The target is a bacterial DUF6984 domain-containing protein, possibly a single domain of it.

Target sequence: MKNRRPTVQELSLIEFLVANAFVKIKDNWNGKLLVKPMSDGDMGSLCLCTDDRVSEEKRFFGKIASECKFVDKDGVVVIASLIIDTDGNLFELDIWKTNFEKLIEIPLTFEYLT

Starting nanobody (numbered sequentially, not by an antibody scheme): QVQLQESGGGLVQAGGSLRLSCAASGHLSSDPPMGWFRQAPGKEREFVGAISMSGLFTSYADSVKDRFTISRDNAKNTVYLEMNNLKPEDTAVYYCAARVYLQYPGEEPEYKIYWGQGTQVTVSS

Structure prediction before any mutation:
Amino acid sequence: MKNRRPTVQELSLIEFLVANAFVKIKDNWNGKLLVKPMSDGDMGSLCLCTDDRVSEEKRFFGKIASECKFVDKDGVVVIASLIIDTDGNLFELDIWKTNFEKLIEIPLTFEYLT
Amino acid sequence: QVQLQESGGGLVQAGGSLRLSCAASGHLSSDPPMGWFRQAPGKEREFVGAISMSGLFTSYADSVKDRFTISRDNAKNTVYLEMNNLKPEDTAVYYCAARVYLQYPGEEPEYKIYWGQGTQVTVSS
């Protein structure tokens, strides 16, 4: 799997989560974001990094910075979580379709709280 | 390796309440998002509800909305399902599931789903 630029929908979701983060996110990631799909059963989870940190240095799960939910096209609730690494930089977008099936599509609107 | 153990099931009369617990043990690097599912005899397993990593976001199936509440105690690695105003159609084996983050040295990170063995809930009329 290779790093790529996020899609418009992926970026929109990540921007929403950053804007509503519980914690400070240290990186200046605007315009620099790269994503890499994770092995998660095609739910859409992404490893995150900035293009100035594409080095193969080891990074570790730090903590949850933000969460939201949305509804997939089939009506199933999806929970998305933004994770930062132990240094406070963007690390991962976790996307969990709550019936454990494949994600159909990321929408343009999201709910911050239930 | 992660293990999930449900408890708190039993027999209850219609209109009654039960509280199920799902205790997670093993190698946990985070507080995984957790879900509750149920399976009645002869039916497919169905979604009951879910709770996010932080505990701030919950979601429920329409059939249990306003009667069931999911909460979590991350200090105990435990998720709860509070079931109120139980109906005979709530009779099922209840399962918890966790979506666990796995990061091994030299490997790409992944998410894996772990399931509990289930606890029986029987609601008599």

Nothing here is measured in a lab: every structure and every outcome is a computer prediction.

Problem: Is S52F/G106R predicted to be a gain-of-affinity mutant?

Solution: No, predicted affinity is essentially unchanged, so the starting nanobody remains the parent. In CDR2, Phe52 trades serine's hydrogen bond to target Glu67 for broader packing that reaches Lys69 and Leu113. In CDR3, Arg106 gains contact with target Phe91 but sits near the like-charged Arg59. Gains and losses may cancel.

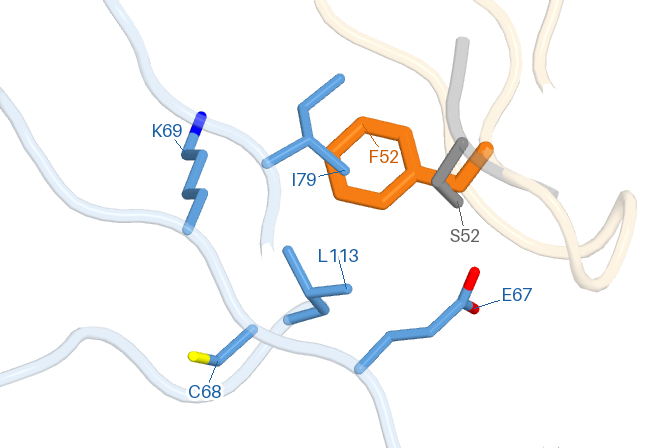
S52F near target Glu67, Lys69 and Ile79, with the old side chain gray, the new one orange and target residues blue. Dashes in these pictures mark polar contacts in a single prediction; the text goes by what most predictions agree on, which may be fewer bonds.

Problem: Is any binding penalty expected from G106N?

Solution: None is predicted, and no bonus either. Binder Gly106 has no lasting contact, and asparagine only grazes target Lys58, suggesting a peripheral position. The parent stays.

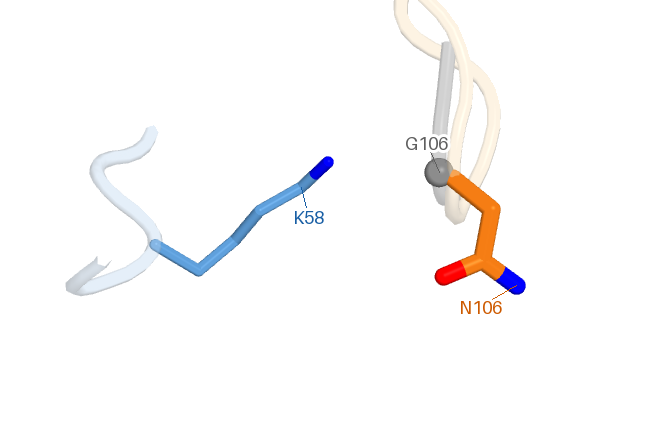
G106N beside target Lys58.

Problem: How would modelled binding shift if the binder took on A50R/I113F?

Solution: It would probably weaken greatly, and both swaps are dropped. The parent's Ala50 in CDR2 rests against target Trp96 and Thr98, and its Ile113 in CDR3 against target Phe100. The larger side chains may crowd these sites, but the mutant cannot be placed reliably enough to tell.

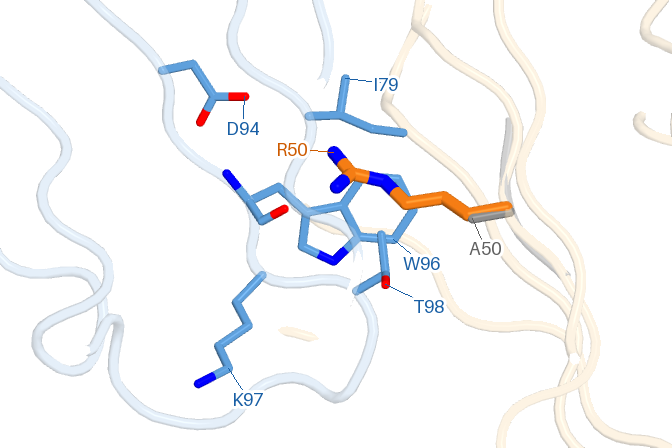
A50R laid onto the parent's pose, near target Trp96 and Thr98.

Problem: Does P33L/I51M/F57W/P109V raise predicted affinity?

Solution: No, it lowers predicted affinity, so the parent stands. In CDR2, Trp57 gains target Ile79 but loses phenylalanine's packing on Glu67, Cys68 and Tyr112, while Met51 loses a faint contact with target Trp96. Binder Leu33 and Val109 keep the prolines' partners, but binder Tyr111 loses its backbone hydrogen bond to target Ser39. No one swap can be blamed.

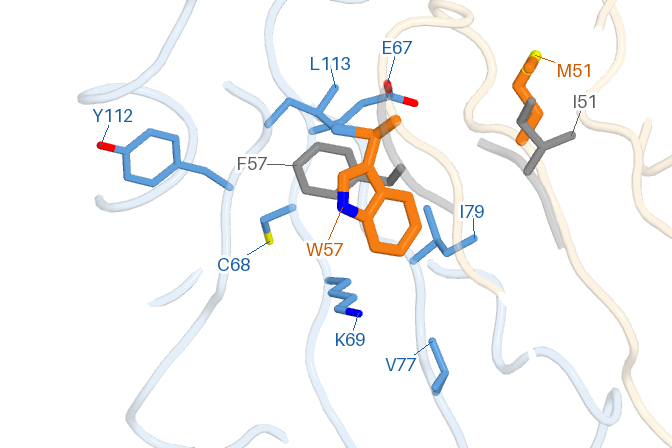
F57W and I51M, with target Glu67, Lys69, Ile79 and Leu113.

Problem: Would M34Y/M53R carry a modelled binding penalty?

Solution: None; the prediction is a bonus, and this mutant becomes the parent. In CDR2, Arg53 still packs on target Ile64 and turns methionine's contact with target Asp94 into a salt bridge, though a backbone hydrogen bond to Glu67 goes. Tyr34 in CDR1 only brushes target Trp96, as methionine did. Charge pairing is the likelier cause, but the swaps are not tested apart.

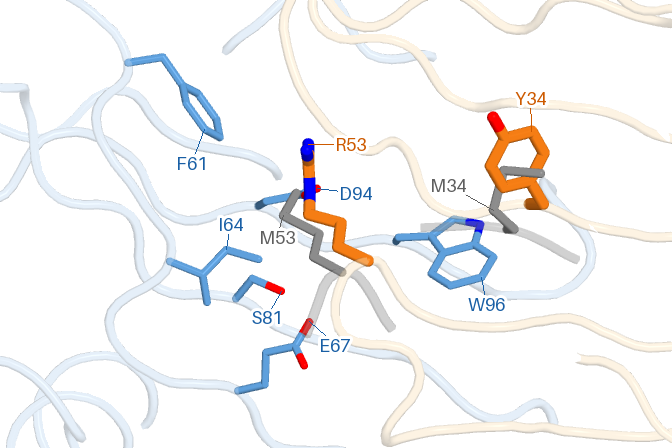
M53R and M34Y, with target Ile64, Asp94 and Trp96.

Problem: How would predicted binding respond to E110P?

Solution: It would likely weaken, so the swap is discarded. Glu110 in CDR3 packs on target Ser39, which proline hardly reaches. Binder Phe57 also slips from target Glu67 and Cys68 toward Val77. Proline's constrained ring may suit this stretch of loop poorly.

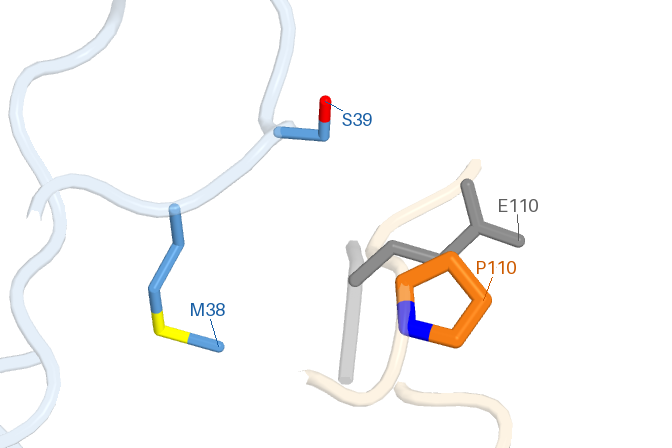
E110P beside target Met38 and Ser39.

Problem: Is P33W/S54A a gain-of-affinity mutant in the prediction?

Solution: No, predicted affinity falls sharply, and the parent is kept. In CDR1, Trp33 keeps proline's contact with target Trp96 and adds Ile79 and a hydrogen bond to Asp94. However, Ala54 lacks the hydroxyl that bonded to target Glu67, and binder Arg53 and Ser59 lose their packing. The bulky ring may displace CDR2, though the lost hydroxyl could also matter.

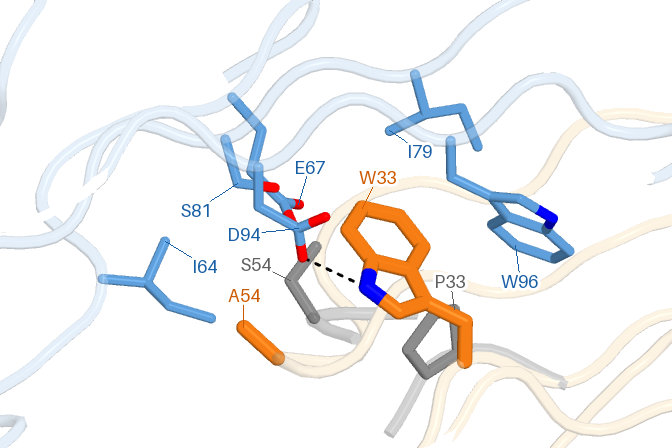
P33W and S54A, with target Glu67, Asp94 and Trp96.

Problem: Any predicted binding penalty from I113V?

Solution: None, and no predicted bonus either, so isoleucine stays. Valine still packs on target Phe100, suggesting that a slightly shorter branched side chain suffices, even though binder Tyr111 loses its hydrogen bond to target Asp94.

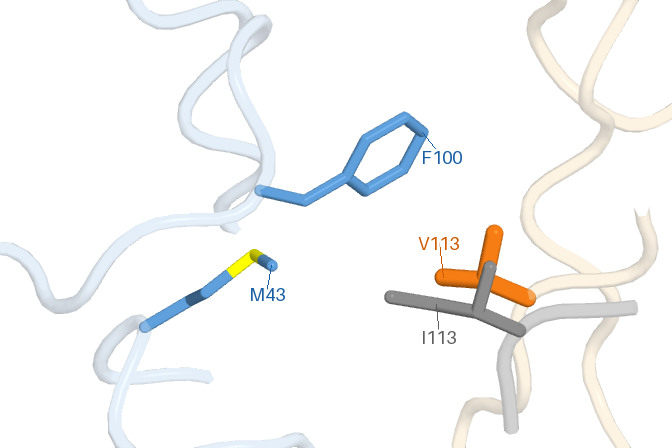
I113V with target Met43 and Phe100.

Problem: Which way would computed binding move with F57L/S59M/Y111S/I113F?

Solution: It would probably become far weaker, and nothing is carried forward. The parent's Tyr111 packs across target Met38, Asp40, Ser45, Glu92 and Asp94, hydrogen bonding to the last two; serine keeps only the backbone bond to target Ser39. Binder Leu57 covers less than phenylalanine, and binder Arg99 loses its salt bridge to target Asp94. Extra packing by binder Met59 and Phe113 apparently cannot compensate.

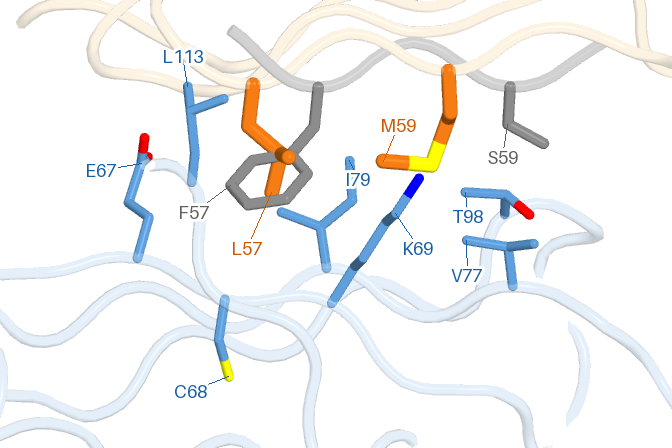
F57L and S59M, with target Lys69, Val77, Ile79 and Leu113.

Problem: Should S30K/Y101L be expected to improve affinity?

Solution: No, predicted affinity holds about level, and the parent remains. Binder Lys30 gives up serine's contact with target Phe61. In CDR3, Tyr101 packs on target Met38, Phe61 and Glu92, whereas leucine merely skims Met38. These contacts seem dispensable here.

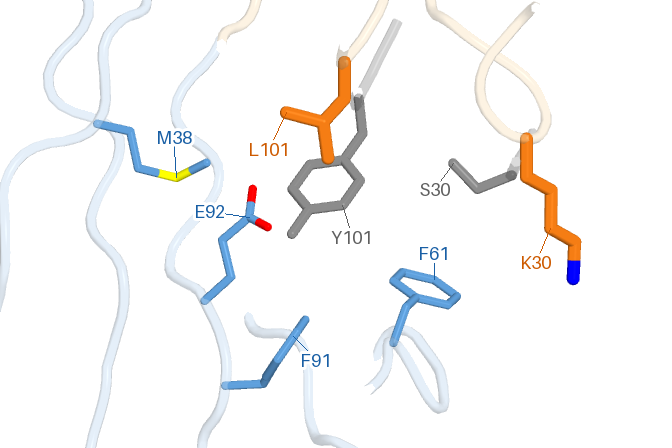
Y101L and S30K, with target Met38, Phe61 and Glu92.

Problem: Does F57K/A97Y bring a predicted binding penalty?

Solution: Yes, a large one in the prediction, so both swaps are dropped. Binder Phe57 spans target Glu67, Cys68, Lys69, Ile79 and Leu113, while lysine holds only Leu113. In CDR3, Tyr97 keeps alanine's contact with target Phe100, adding Trp96 and a hydrogen bond to the Thr98 backbone. Losing the broad ring at 57 is a plausible cause, though crowding at 97 may contribute.

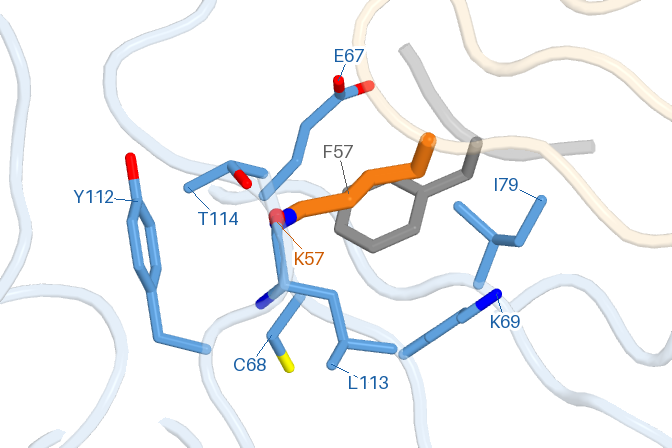
F57K with target Glu67, Lys69, Ile79 and Leu113.

Problem: What would E110Y do to modelled binding?

Solution: It would probably strengthen it, and the mutant becomes the parent. Tyrosine packs on target Ser39 just as glutamate does, and binder Ser54 even loses its hydrogen bond to target Glu67, so the contacts do not explain the gain. The ring may cover Ser39 better. Removing negative charge near target Asp40 cannot be the whole reason, since proline does that too.

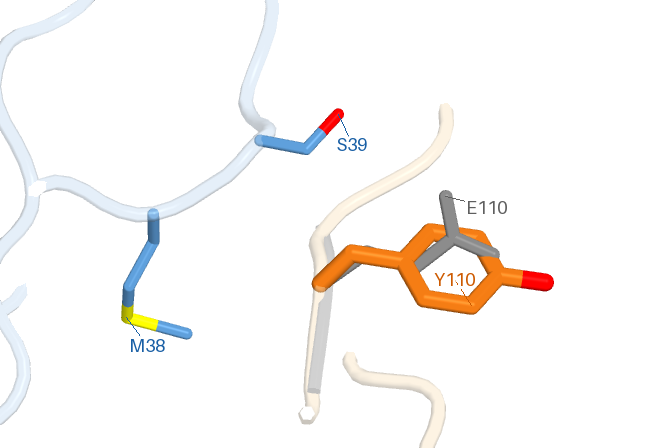
E110Y beside target Met38 and Ser39.

Problem: Is a gain in affinity predicted for P33N/Q103R/P105E/E108P?

Solution: Yes, predicted affinity improves, and all four swaps enter the parent. In CDR3, Gln103 only grazes target Arg59, but arginine hydrogen bonds to the backbones of target Glu56 and Arg59 and packs on Phe60. Binder Asn33 stays on target Trp96, Glu105 makes no lasting contact, and Pro108 forfeits a salt bridge to target Lys36. Arginine's long reach is an attractive explanation, but it is not isolated.

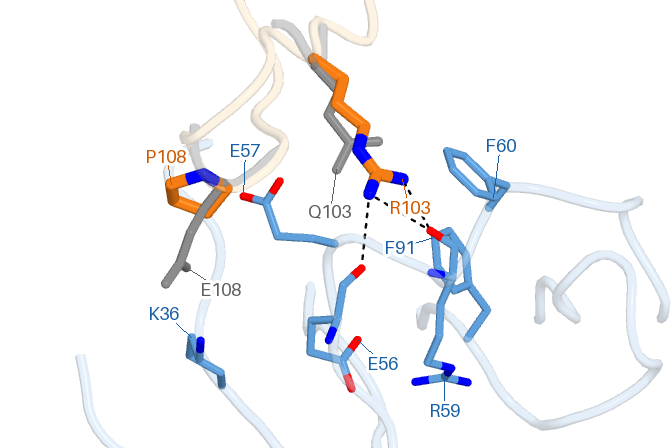
Q103R and E108P, with target Lys36, Glu56, Arg59 and Phe60.

Problem: Would Y34I cost anything in predicted binding?

Solution: No penalty is predicted, nor any bonus, and tyrosine is retained. Both side chains only brush target Trp96 and Phe100. The ring seems unnecessary, which fits Arg53 having driven the earlier gain without proving it.

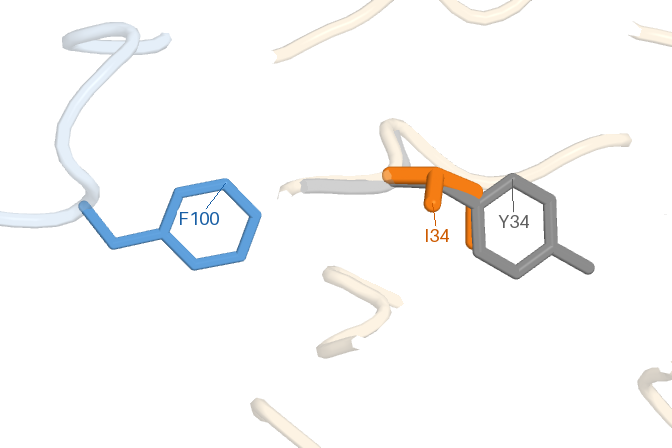
Y34I near target Phe100.

Problem: How is binding expected to shift with A50Y/Y110N?

Solution: It would likely weaken, so the parent stands. Binder Tyr50 extends alanine's contact with target Trp96 to Ile79 and Thr98, but framework Phe47 loses target Asn99 and binder Phe57 loses target Val77. Binder Asn110 still touches target Ser39. Crowding at 50, the lost ring at 110, or both may be responsible.

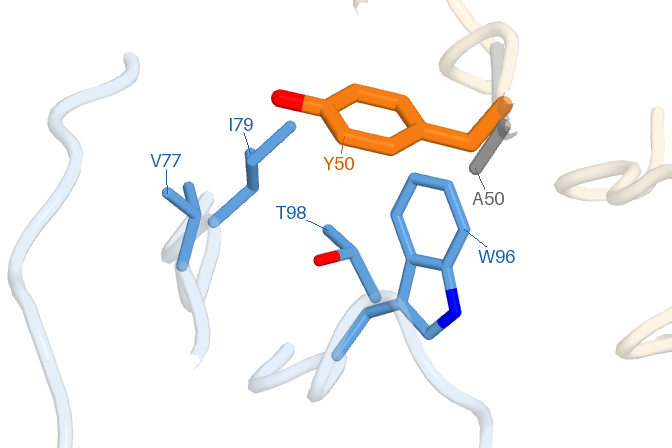
A50Y with target Ile79, Trp96 and Thr98.

Problem: Is L56K a predicted gain-of-affinity swap?

Solution: No, computed affinity is about the same, and leucine stays. This CDR2 residue lightly touches target Glu67 and Thr114. Lysine only grazes Glu67 and forms no salt bridge, so a nearby opposite charge seems insufficient.

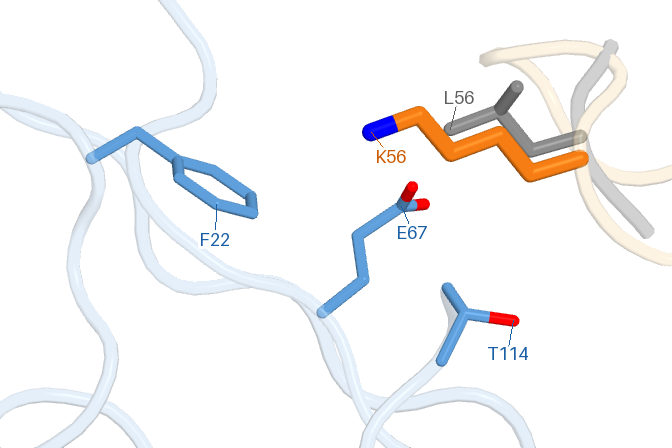
L56K near target Glu67 and Thr114.

Problem: Is a binding penalty predicted for A50W/E105R?

Solution: Yes, a severe one is predicted, and the parent is kept. Like tyrosine, binder Trp50 reaches beyond target Trp96 to Ile79 and Thr98, while binder Phe57 loses both target Val77 and Ile79. Binder position 105 has no lasting contact before or after. Bulk at 50 probably displaces its neighbors, although an effect of the charge reversal cannot be excluded.

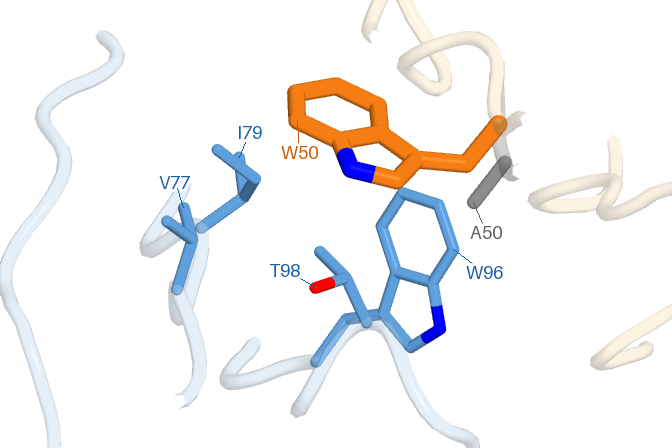
A50W with target Val77, Ile79, Trp96 and Thr98.

Problem: How would predicted binding change if the binder took on L56Y/R99T?

Solution: It would likely weaken drastically, so neither swap is adopted. Arg99 in CDR3 forms salt bridges with target Asp40 and Asp94 and hydrogen bonds to Ser45 and the Ile95 backbone. Threonine, short and uncharged, keeps only packing on target Trp96 and Phe100, and the whole pose shifts. Binder Tyr56 loses only faint contacts, making the missing arginine the likelier cause.

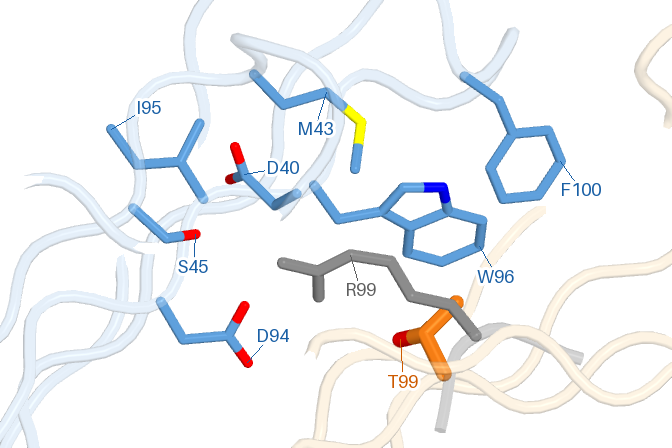
R99T with target Asp40, Ser45, Asp94 and Trp96.

The best design carries P33N/M34Y/M53R/Q103R/P105E/E108P/E110Y. It has a confidently modelled interface and is predicted to bind far better than the starting nanobody.

Final sequence: QVQLQESGGGLVQAGGSLRLSCAASGHLSSDPNYGWFRQAPGKEREFVGAISRSGLFTSYADSVKDRFTISRDNAKNTVYLEMNNLKPEDTAVYYCAARVYLRYEGEPPYYKIYWGQGTQVTVSS

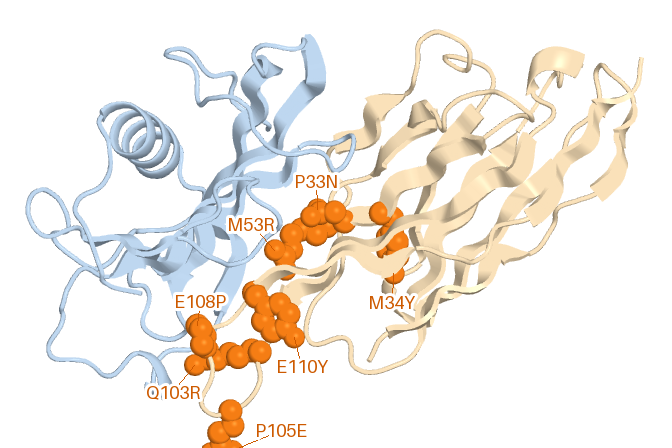
The final complex, with the target pale blue, the binder pale orange and side chains that differ from the start as orange spheres.

The predictions favor a binder that meets this target's acidic residues with long, positive side chains: Arg99 bridging target Asp40 and Asp94, and Arg53 also pairing with Asp94. Binder Arg103 adds backbone hydrogen bonds at target Glu56 and Arg59. They also favor aromatic rings at three binder positions: Phe57 over target Val77, Ile79 and Leu113, Tyr111 across target Met38, Glu92 and Asp94, and Tyr110 on target Ser39.

Around target Trp96 and Phe100, modest side chains fare best: Asn33, Ala50, Ala97 and isoleucine or valine at binder position 113, alongside framework Phe37. Binder positions 30, 34, 56, 101 and 106 appear tolerant of the swaps tried.

The predictions argue against proline at binder position 110, bulk at 33, 50, 97 or 113, and replacing Phe57, Arg99 or Tyr111. Only the proline warning rests on a lone swap; the rest are inferred from combined mutants, in several of which a larger side chain gains contacts while predicted binding falls.